Q: The target is a Uma2 family endonuclease from Saccharopolyspora.

Target sequence: MKPITWPDHLLTLTEYAALPEDRSRHYELQEGVLTGAPRPGTWHQRVAYSMAFELEDVLPDEWEPICGMEVVVEERWPPTVRVPDVAIVPTRLIDQDMQMLSASDLLGVVEVSVPGSRTLDTVTKCSEYATAGIPLYWQVDPEPSVTLTDYRLAGDVYRIAWRGGGRFTSTESVRMCLDLELLGHRRSGGVP

Starting nanobody: QVQLQESGGGLVQPGGSLRLSCAASGSVGRFLSMGWYRQTPGNQRELVATISSRGSTYYADSLKGRFTISRENAENTVYLQMNSLKPEDTAIYYCKYTGYDYDGEPEYYWGQGTQVTVSS

The predicted pose of the binder on its target:
Amino acid sequence: MKPITWPDHLLTLTEYAALPEDRSRHYELQEGVLTGAPRPGTWHQRVAYSMAFELEDVLPDEWEPICGMEVVVEERWPPTVRVPDVAIVPTRLIDQDMQMLSASDLLGVVEVSVPGSRTLDTVTKCSEYATAGIPLYWQVDPEPSVTLTDYRLAGDVYRIAWRGGGRFTSTESVRMCLDLELLGHRRSGGVP
Amino acid sequence: QVQLQESGGGLVQPGGSLRLSCAASGSVGRFLSMGWYRQTPGNQRELVATISSRGSTYYADSLKGRFTISRENAENTVYLQMNSLKPEDTAIYYCKYTGYDYDGEPEYYWGQGTQVTVSS
């Protein structure tokens, strides 16, 4: 479902924050333009939560993964706000009960692709996050088999440190090893 | 599809004036904003000015009132009047169109750019 009334102007951050909640839509702001997409399904959410759980196990105490929080990527006019599937956030900001996060505070973000996602959307977000100075960006594509692209900030652009399936090993910033095929599977021992 | 035709760039002495124009044509949907950005080598494009469908304008702080953006609704054309030009205004100036298409999806288009050179 699209917004009932399309804006006739670019939105400020204040106008964006004041929008009515819409349960059928996932709103973001791209250079002042309100955008919307259907909310992701349960499998997408499982992959995102699995990534968050894996990050929680390895992150130092001052960093926490948080899902589905709005991130101000560009506050200068015209503003950009994204809602990455996972953001790696300072614990002190979570303790403050923030309504929106600033990209400048993040260690990294994780995006899980939606089936049928457009390549341009991926390129756009990659550029936006790099320009905002986010050190780490992981793009996870869950279909046909789970792959991950590990983007790392070099200046104001990302370089690809790794891309593939199977076993992912990160040795910079966040130290972990993941079996990517397991991200979409039901967690063992966890279901009533 | 929206096509953008830019014109008005060129060489000018410091203190001079230029007027850029950008005409939008094609399958123009619901117009939200048009504007001008500029880019110097090795740098990202930076915002210069925007004008909304309602006529609201915004200017980058660094322009100090030297530039004026305006719009002709009947022709889908925006203009950037640049006065008191300085060498640091030398750049490629790009027109940007932002709107929604007929299906309500966001659409963005860039012009090919027009060179503005301010030198004595």
């Amino acid at each position: 479902m699209k917004p009932i009334t399309w804006p006739d102007h670019l939105l400020t951050l204040t106008e964006y924050a004041a929008l009515p909640e819409d349960r059928s839509r996932h709103y973001e702001l791209q250079e002042g333009v309100l955008t919307g997409a259907p909310r992701p399904g349960t499998w997408h959410q499982r992959v995102a939560y699995s990534m968050a759980f894996e990050l929680e196990d390895v992150l130092p105490d001052e960093w926490e993964p948080i899902c589905g929080m709005e991130v101000v990527v560009e506050e200068r006019w015209p503003p950009t706000v994204r809602v990455p599937d996972v953001a790696i956030v300072p614990t002190r900001l979570i303790d403050q009960d923030m309504q929106m996060l600033s990209a400048s505070d993040l260690l990294g973000v994780v995006e899980v692709s939606v089936p049928g996602s457009r390549t341009l959307d991926t390129v756009t977000k990659c550029s936006e996050y790099a320009t905002a100075g986010i050190p780490l960006y992981w793009q996870v594509d869950p279909e046909p088999s789970v792959t991950l692209t590990d983007y790392r900030l070099a200046g104001d652009v990302y370089r690809i440190a790794w891309r593939g399936g199977g076993r992912f090993t990160s040795t910079e910033s966040v130290r972990m090893c993941l079996d990517l095929e397991l991200l979409g599977h039901r967690r063992s021992g966890g279901v009533p | 599809q929206v096509q953008l035709q830019e014109s008005g760039g060129g060489l000018v002495q410091p203190g001079g004036s230029l007027r850029l124009s950008c005409a939008a044509s094609g399958s123009v949907g619901r117009f939200l904003s048009m504007g001008w950005y500029r880019q110097t080598p090795g740098n990202q494009r930076e915002l210069v000015a925007t004008i909304s469908s309602r006529g609201s304008t915004y200017y980058a702080d660094s322009l100090k009132g030297r530039f004026t953006i305006s719009r002709e609704n009947a022709e889908n054309t925006v203009y950037l009047q640049m006065n008191s030009l300085k060498p640091e205004d030398t750049a490629i100036y790009y027109c940007k169109y932002t709107g929604y298409d007929y299906d309500g999806e966001p659409e963005y288009y860039w012009g090919q750019g027009t060179q503005v050179t301010v030198s004595s």

A: All structures here are modeled, so every effect on binding is a prediction, not a measurement.

Q: What does K96A+Y100W do to the nanobody? K96 forms a salt bridge with target E31, while Y100 contacts target W6, P7 and V33 and hydrogen-bonds to the L34 backbone.

A: It is expected to hurt binding, so the starting design remains the running best. The mutant has no reliable placement on the target. Alanine cannot keep the salt bridge and tryptophan may fit poorly, but their effects are not separated.

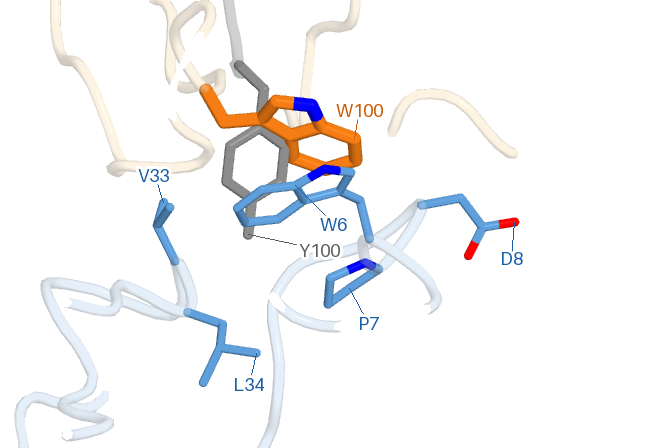
Y100W is overlaid on the earlier pose near target W6, V33 and L34, with the old side chain gray, the new one orange and target residues blue. Each close-up shows one of several predicted models, with close polar atoms joined by dashes; the text counts only contacts that most of the models share.

Q: What about L32I+D101G+Y108D? L32 touches target D8 and V33, Y108 touches target Q30 and V33, and D101 has no consistent partner.

A: These are predicted to diminish binding and are dropped. The pose is uncertain, but trading an aromatic ring for a charge beside hydrophobic target V33 could be costly.

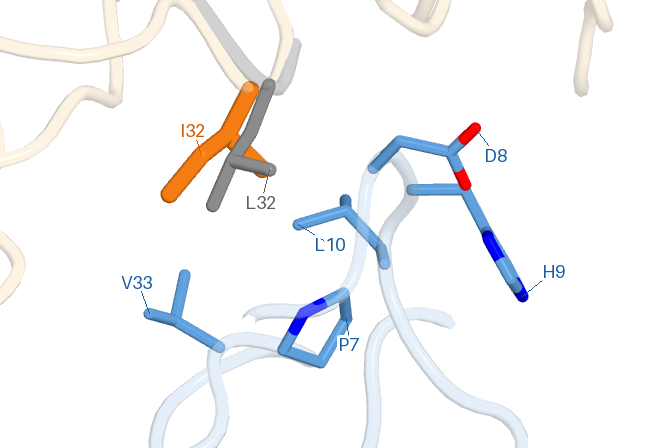
L32I is overlaid on the earlier pose near target D8, L10 and V33.

Q: And R30F+D103E? R30 lies against target W6 and hydrogen-bonds to the backbone of W6 and P7; nanobody D103 makes no lasting contact.

A: Predicted binding is about the same, so the running best stands. F30 still meets target W6 without the hydrogen bonds, and E103 stays unengaged. Aromatic packing may compensate for the lost bonds.

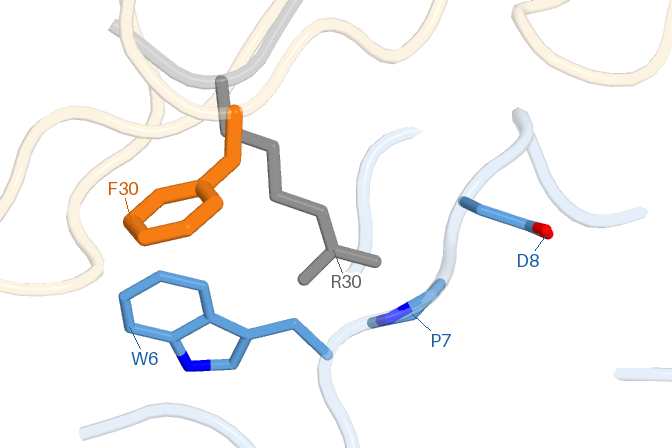
R30F is shown beside target W6, P7 and D8.

Q: How does T98Y+G104W+E105W fare in CDR3? T98 contacts target V33, G104 grazes target W6, and E105 has no regular partner.

A: The mutant is expected to hurt binding and is set aside. No dependable pose emerges. Three large rings may crowd the loop, and replacing glycine may restrict its backbone.

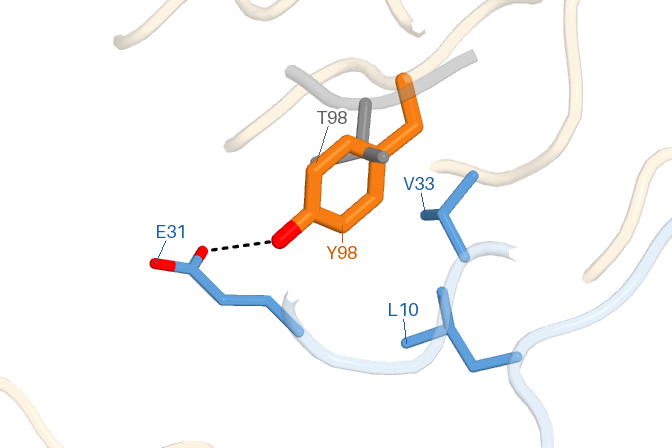
T98Y is shown with target L10, E31 and V33.

Q: Y100L+Y108L replaces both tyrosines that touch target V33, one also reaching target W6, P7 and L34, the other Q30. What follows?

A: Binding is predicted to diminish, so both tyrosines stay. The new contacts are unresolved. Leucine is hydrophobic but lacks tyrosine's reach, flat ring and hydroxyl, which may matter at either position.

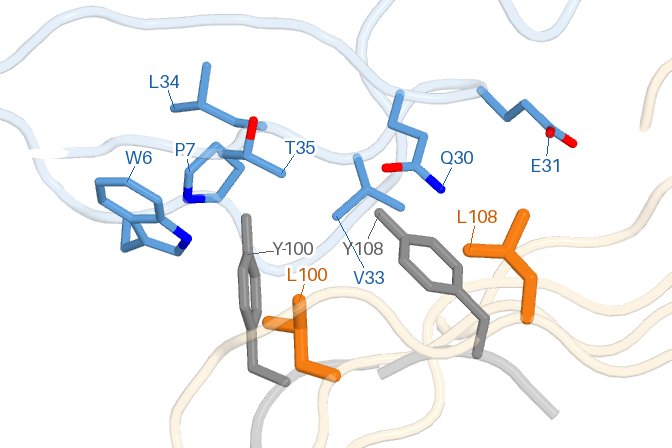
Y100L+Y108L is shown with target W6, Q30, V33 and L34.

Q: What of R30V+S33Y+Y108S? R30 engages target W6 and P7, S33 meets target L10, and Y108 meets target Q30 and V33.

A: This set is expected to hurt binding and is not kept. Without a trustworthy pose, crowding of target L10 by the larger Y33 is only one possibility.

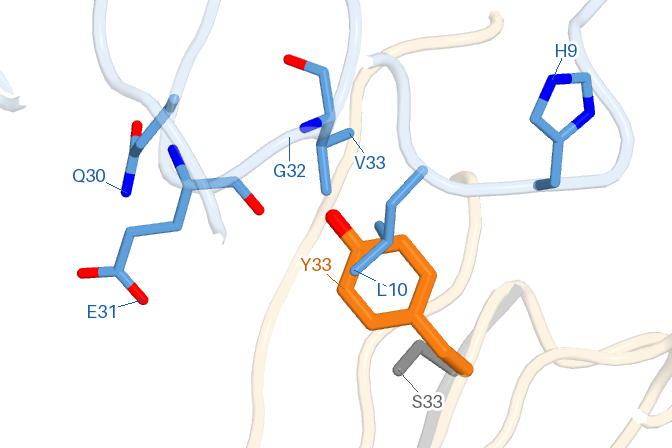
S33Y is overlaid on the earlier pose near target L10, E31 and V33.

Q: And R30K+S33G+G104K, where R30 bonds to target W6 and P7, S33 touches target L10, and G104 brushes target W6?

A: The prediction is diminished binding, leaving the running best unchanged. The mutant cannot be placed with confidence, so contacts offer no explanation.

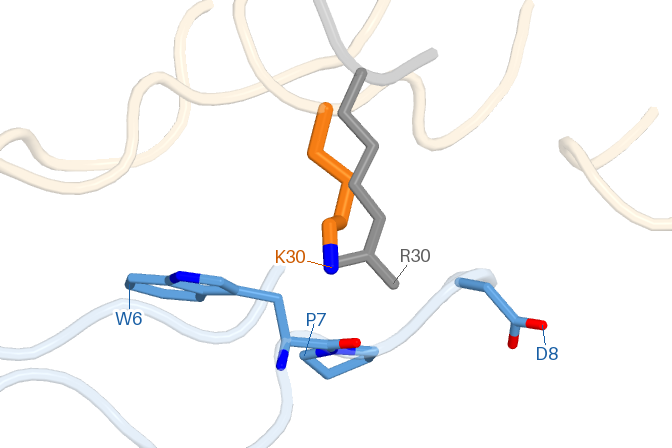
R30K is overlaid on the earlier pose near target W6, P7 and D8.

Q: What happens with L32F+R54K+G104F? L32 contacts target D8 and V33, R54 packs and forms a salt bridge with target D8, and G104 skims target W6.

A: They are expected to hurt binding and are discarded. The pose is unclear. Lysine preserves the charge, but its different geometry or either bulky phenylalanine could be responsible.

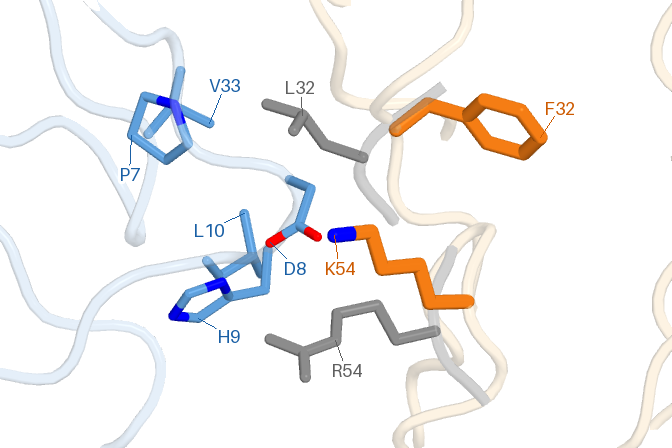
L32F+R54K is overlaid on the earlier pose near target D8, H9 and V33.

Q: How about T98F+P106A? Both original residues touch target V33, and P106 also reaches target T35.

A: This pair is predicted to boost binding greatly and becomes the running best. F98 spans target L10 and V33, while A106 keeps only the V33 contact. Nanobody R54 loses its packing against target D8 but retains the salt bridge. The phenyl ring plausibly covers a hydrophobic patch better than threonine, though removing proline may contribute too.

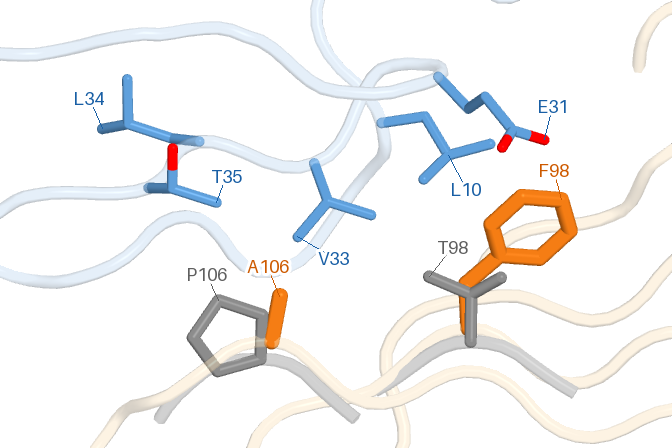
T98F+P106A is shown with target L10, V33 and T35.

Q: From there, what does L32I+Y108H do? L32 now touches target D8, H9, L10 and V33. Y108 contacts target Q30 and V33 and bonds to the Q30 backbone.

A: It is expected to hurt binding badly and is dropped. No reliable pose remains. Isoleucine branches closer to the backbone and may suit this site poorly, but both mutants carrying it also alter nanobody Y108.

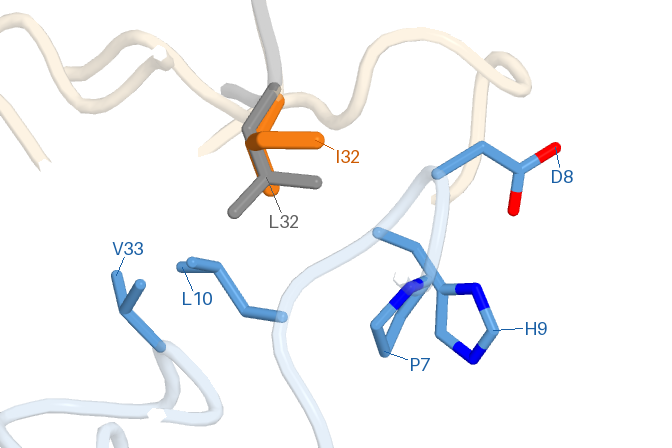
L32I is overlaid on the earlier pose near target H9, L10 and V33.

Q: And T50V+R54N in CDR2? T50 hydrogen-bonds to target W77; R54 pairs with target D8 and rests against H9.

A: Predicted binding gets a boost, and both mutations join the running best. V50 sits against target W77. N54 contacts target D8 and hydrogen-bonds to it, including backbone to backbone. Nonpolar packing and close hydrogen bonds may together outweigh the lost interactions, since salt bridges near water often contribute little.

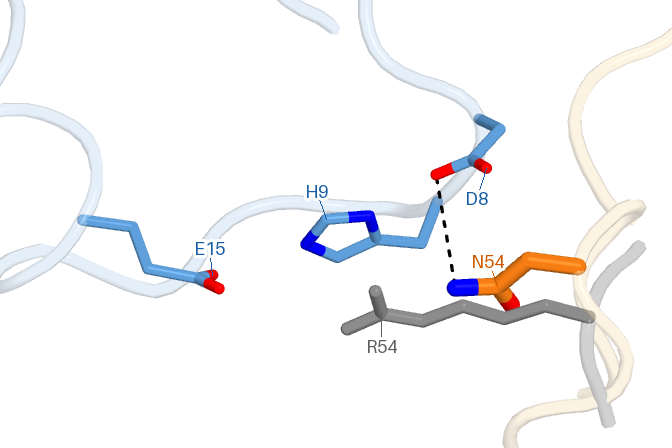
R54N is shown with target D8, H9 and E15.

Q: What about S52N+G99N? S52 touches target H9, and G99 has no steady partner.

A: The pair is expected to hurt binding and is not adopted. Yet N52 keeps target H9 and bonds to the L10 backbone, and nanobody S53 gains a backbone bond with target D8. Those gains do not explain the result; perhaps CDR3 needs glycine's flexibility at 99.

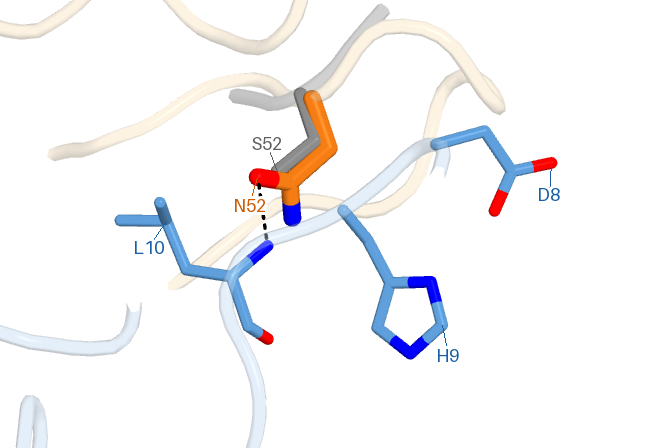
S52N is shown with target D8, H9 and L10.

Q: How does G29F+S52N+Y102S compare? S52 again starts against target H9, while G29 and Y102 lack lasting contacts.

A: It is expected to help binding and becomes the running best. F29 reaches target W6, N52 contacts target H9 and bonds to the L10 backbone, and S102 grazes target K2. Nanobody L32 and Y100 gain contact with target P7, while S33 loosens from target L10. Added aromatic packing may help, and the contrast casts suspicion on G99N without isolating it.

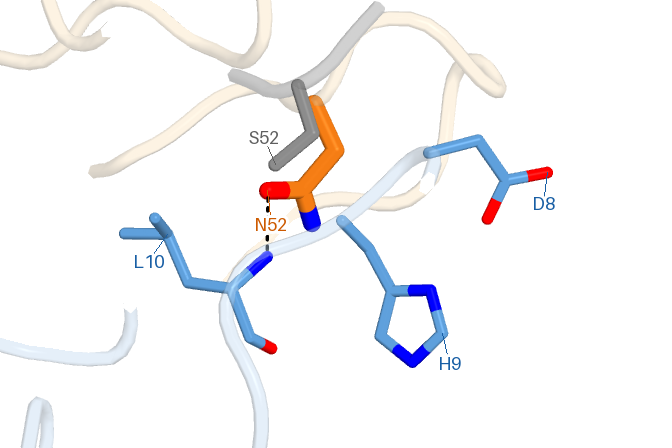
S52N is shown beside target D8, H9 and L10.

Q: What comes of V50R+K96F+G104E? V50 contacts target W77, K96 pairs with target E31, and G104 lightly touches target M1, K2, W6 and T35.

A: Binding is predicted to diminish sharply, so none is kept. The placement is uncertain. Both mutants that remove K96 fare worse, consistent with a useful salt bridge, although the two new charges could also interfere.

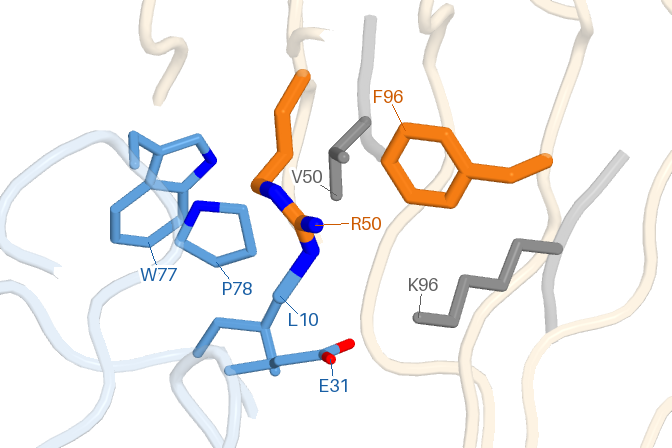
V50R+K96F is shown with target L10, E31 and W77.

Q: And S56W+G99L? S56 only brushes target H9, as G99 does target V33.

A: These are expected to hurt binding severely and are left behind. There is no dependable pose to inspect. A second setback on replacing G99 suggests that the loop favors glycine, but tryptophan's bulk is another candidate.

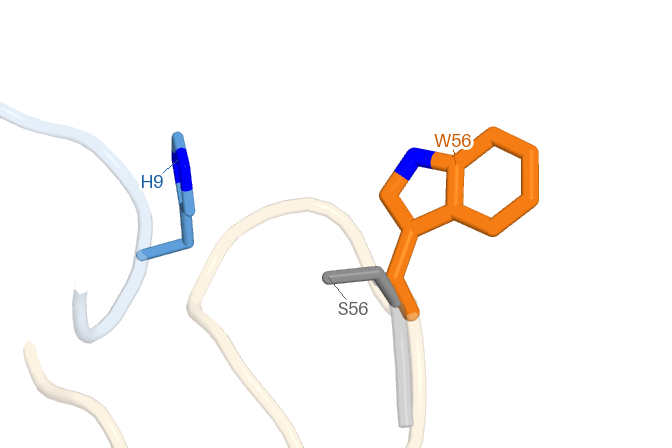
S56W is overlaid on the earlier pose near target H9.

Q: What does S33A+Y58M+Y108T do? S33 grazes target L10, and Y58 contacts target W77. Y108 meets target Q30, E31 and V33 and bonds to the Q30 backbone.

A: The trio is predicted to boost binding and becomes the running best. A33 packs against target L10, M58 keeps target W77, and T108 merely skims target E31. Nanobody E105 comes near target D121, a potentially repulsive pairing. Better nonpolar fit may outweigh these costs, and the tyrosine at 108 appears dispensable in this setting.

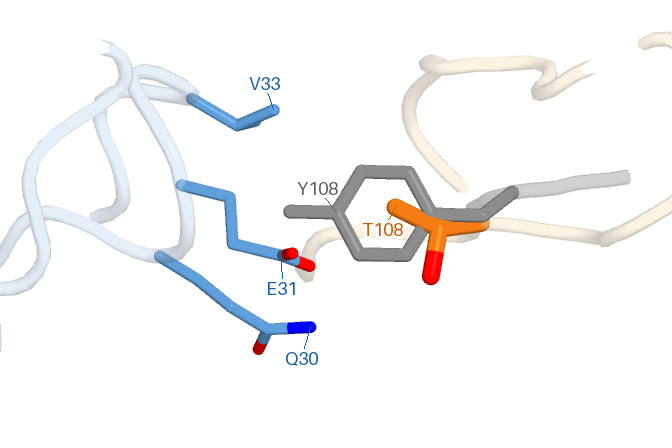
Y108T is shown with target Q30, E31 and V33.

Q: How about N52R+D101Q? N52 touches target H9 and bonds to the L10 backbone, while D101 now forms a salt bridge with target R118.

A: It is expected to hurt binding greatly, so the running best stands. R52 keeps only target H9, and Q101 has no stable partner. Nanobody L32 loses target P7 and H9, and N54 loses its backbone-to-backbone bond with target D8. Arginine may displace its neighbors, while neutral glutamine gives up the charge pairing.

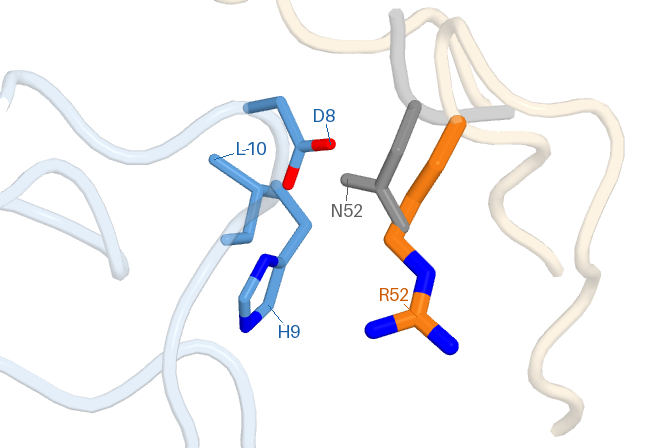
N52R is shown with target D8, H9 and L10.

Q: Which design is best overall?

A: The one carrying G29F+S33A+T50V+S52N+R54N+Y58M+T98F+Y102S+P106A+Y108T. Together these are predicted to boost binding greatly over the start, with a confidently modeled interface.

Final sequence: QVQLQESGGGLVQPGGSLRLSCAASGSVFRFLAMGWYRQTPGNQRELVAVINSNGSTMYADSLKGRFTISRENAENTVYLQMNSLKPEDTAIYYCKYFGYDSDGEAETYWGQGTQVTVSS

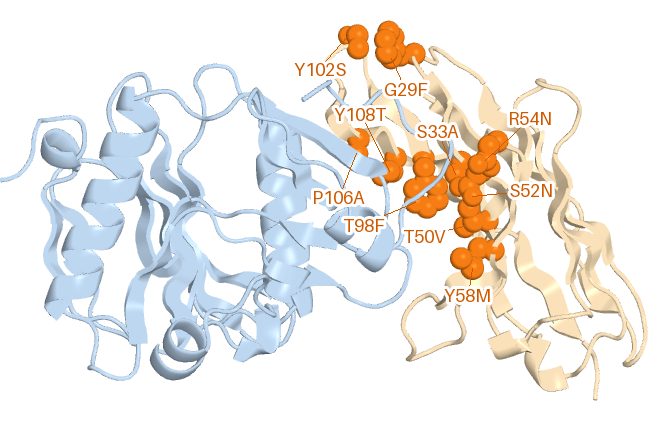
The whole final complex shows the target in pale blue and the nanobody in pale orange, with mutated side chains as orange spheres.

Q: What does this target want from a binder?

A: The predictions favor nonpolar cover for target L10 and V33, supplied by nanobody L32, A33, F98 and A106. They favor aromatic F29 and Y100 against target W6, and hydrophobic L47, V50 and M58 around target W77.

Compact polar side chains suit the target's D8 to L10 stretch, where nanobody N52, S53 and N54 make hydrogen bonds. Opposite charges complete the interface, with K96 facing target E31 and D101 facing target R118.

On the nanobody, the predictions argue against removing those charges, replacing L32, G99 or Y100, or putting a long arginine at 52. Because the mutations all come in groups, each single-position preference remains an inference.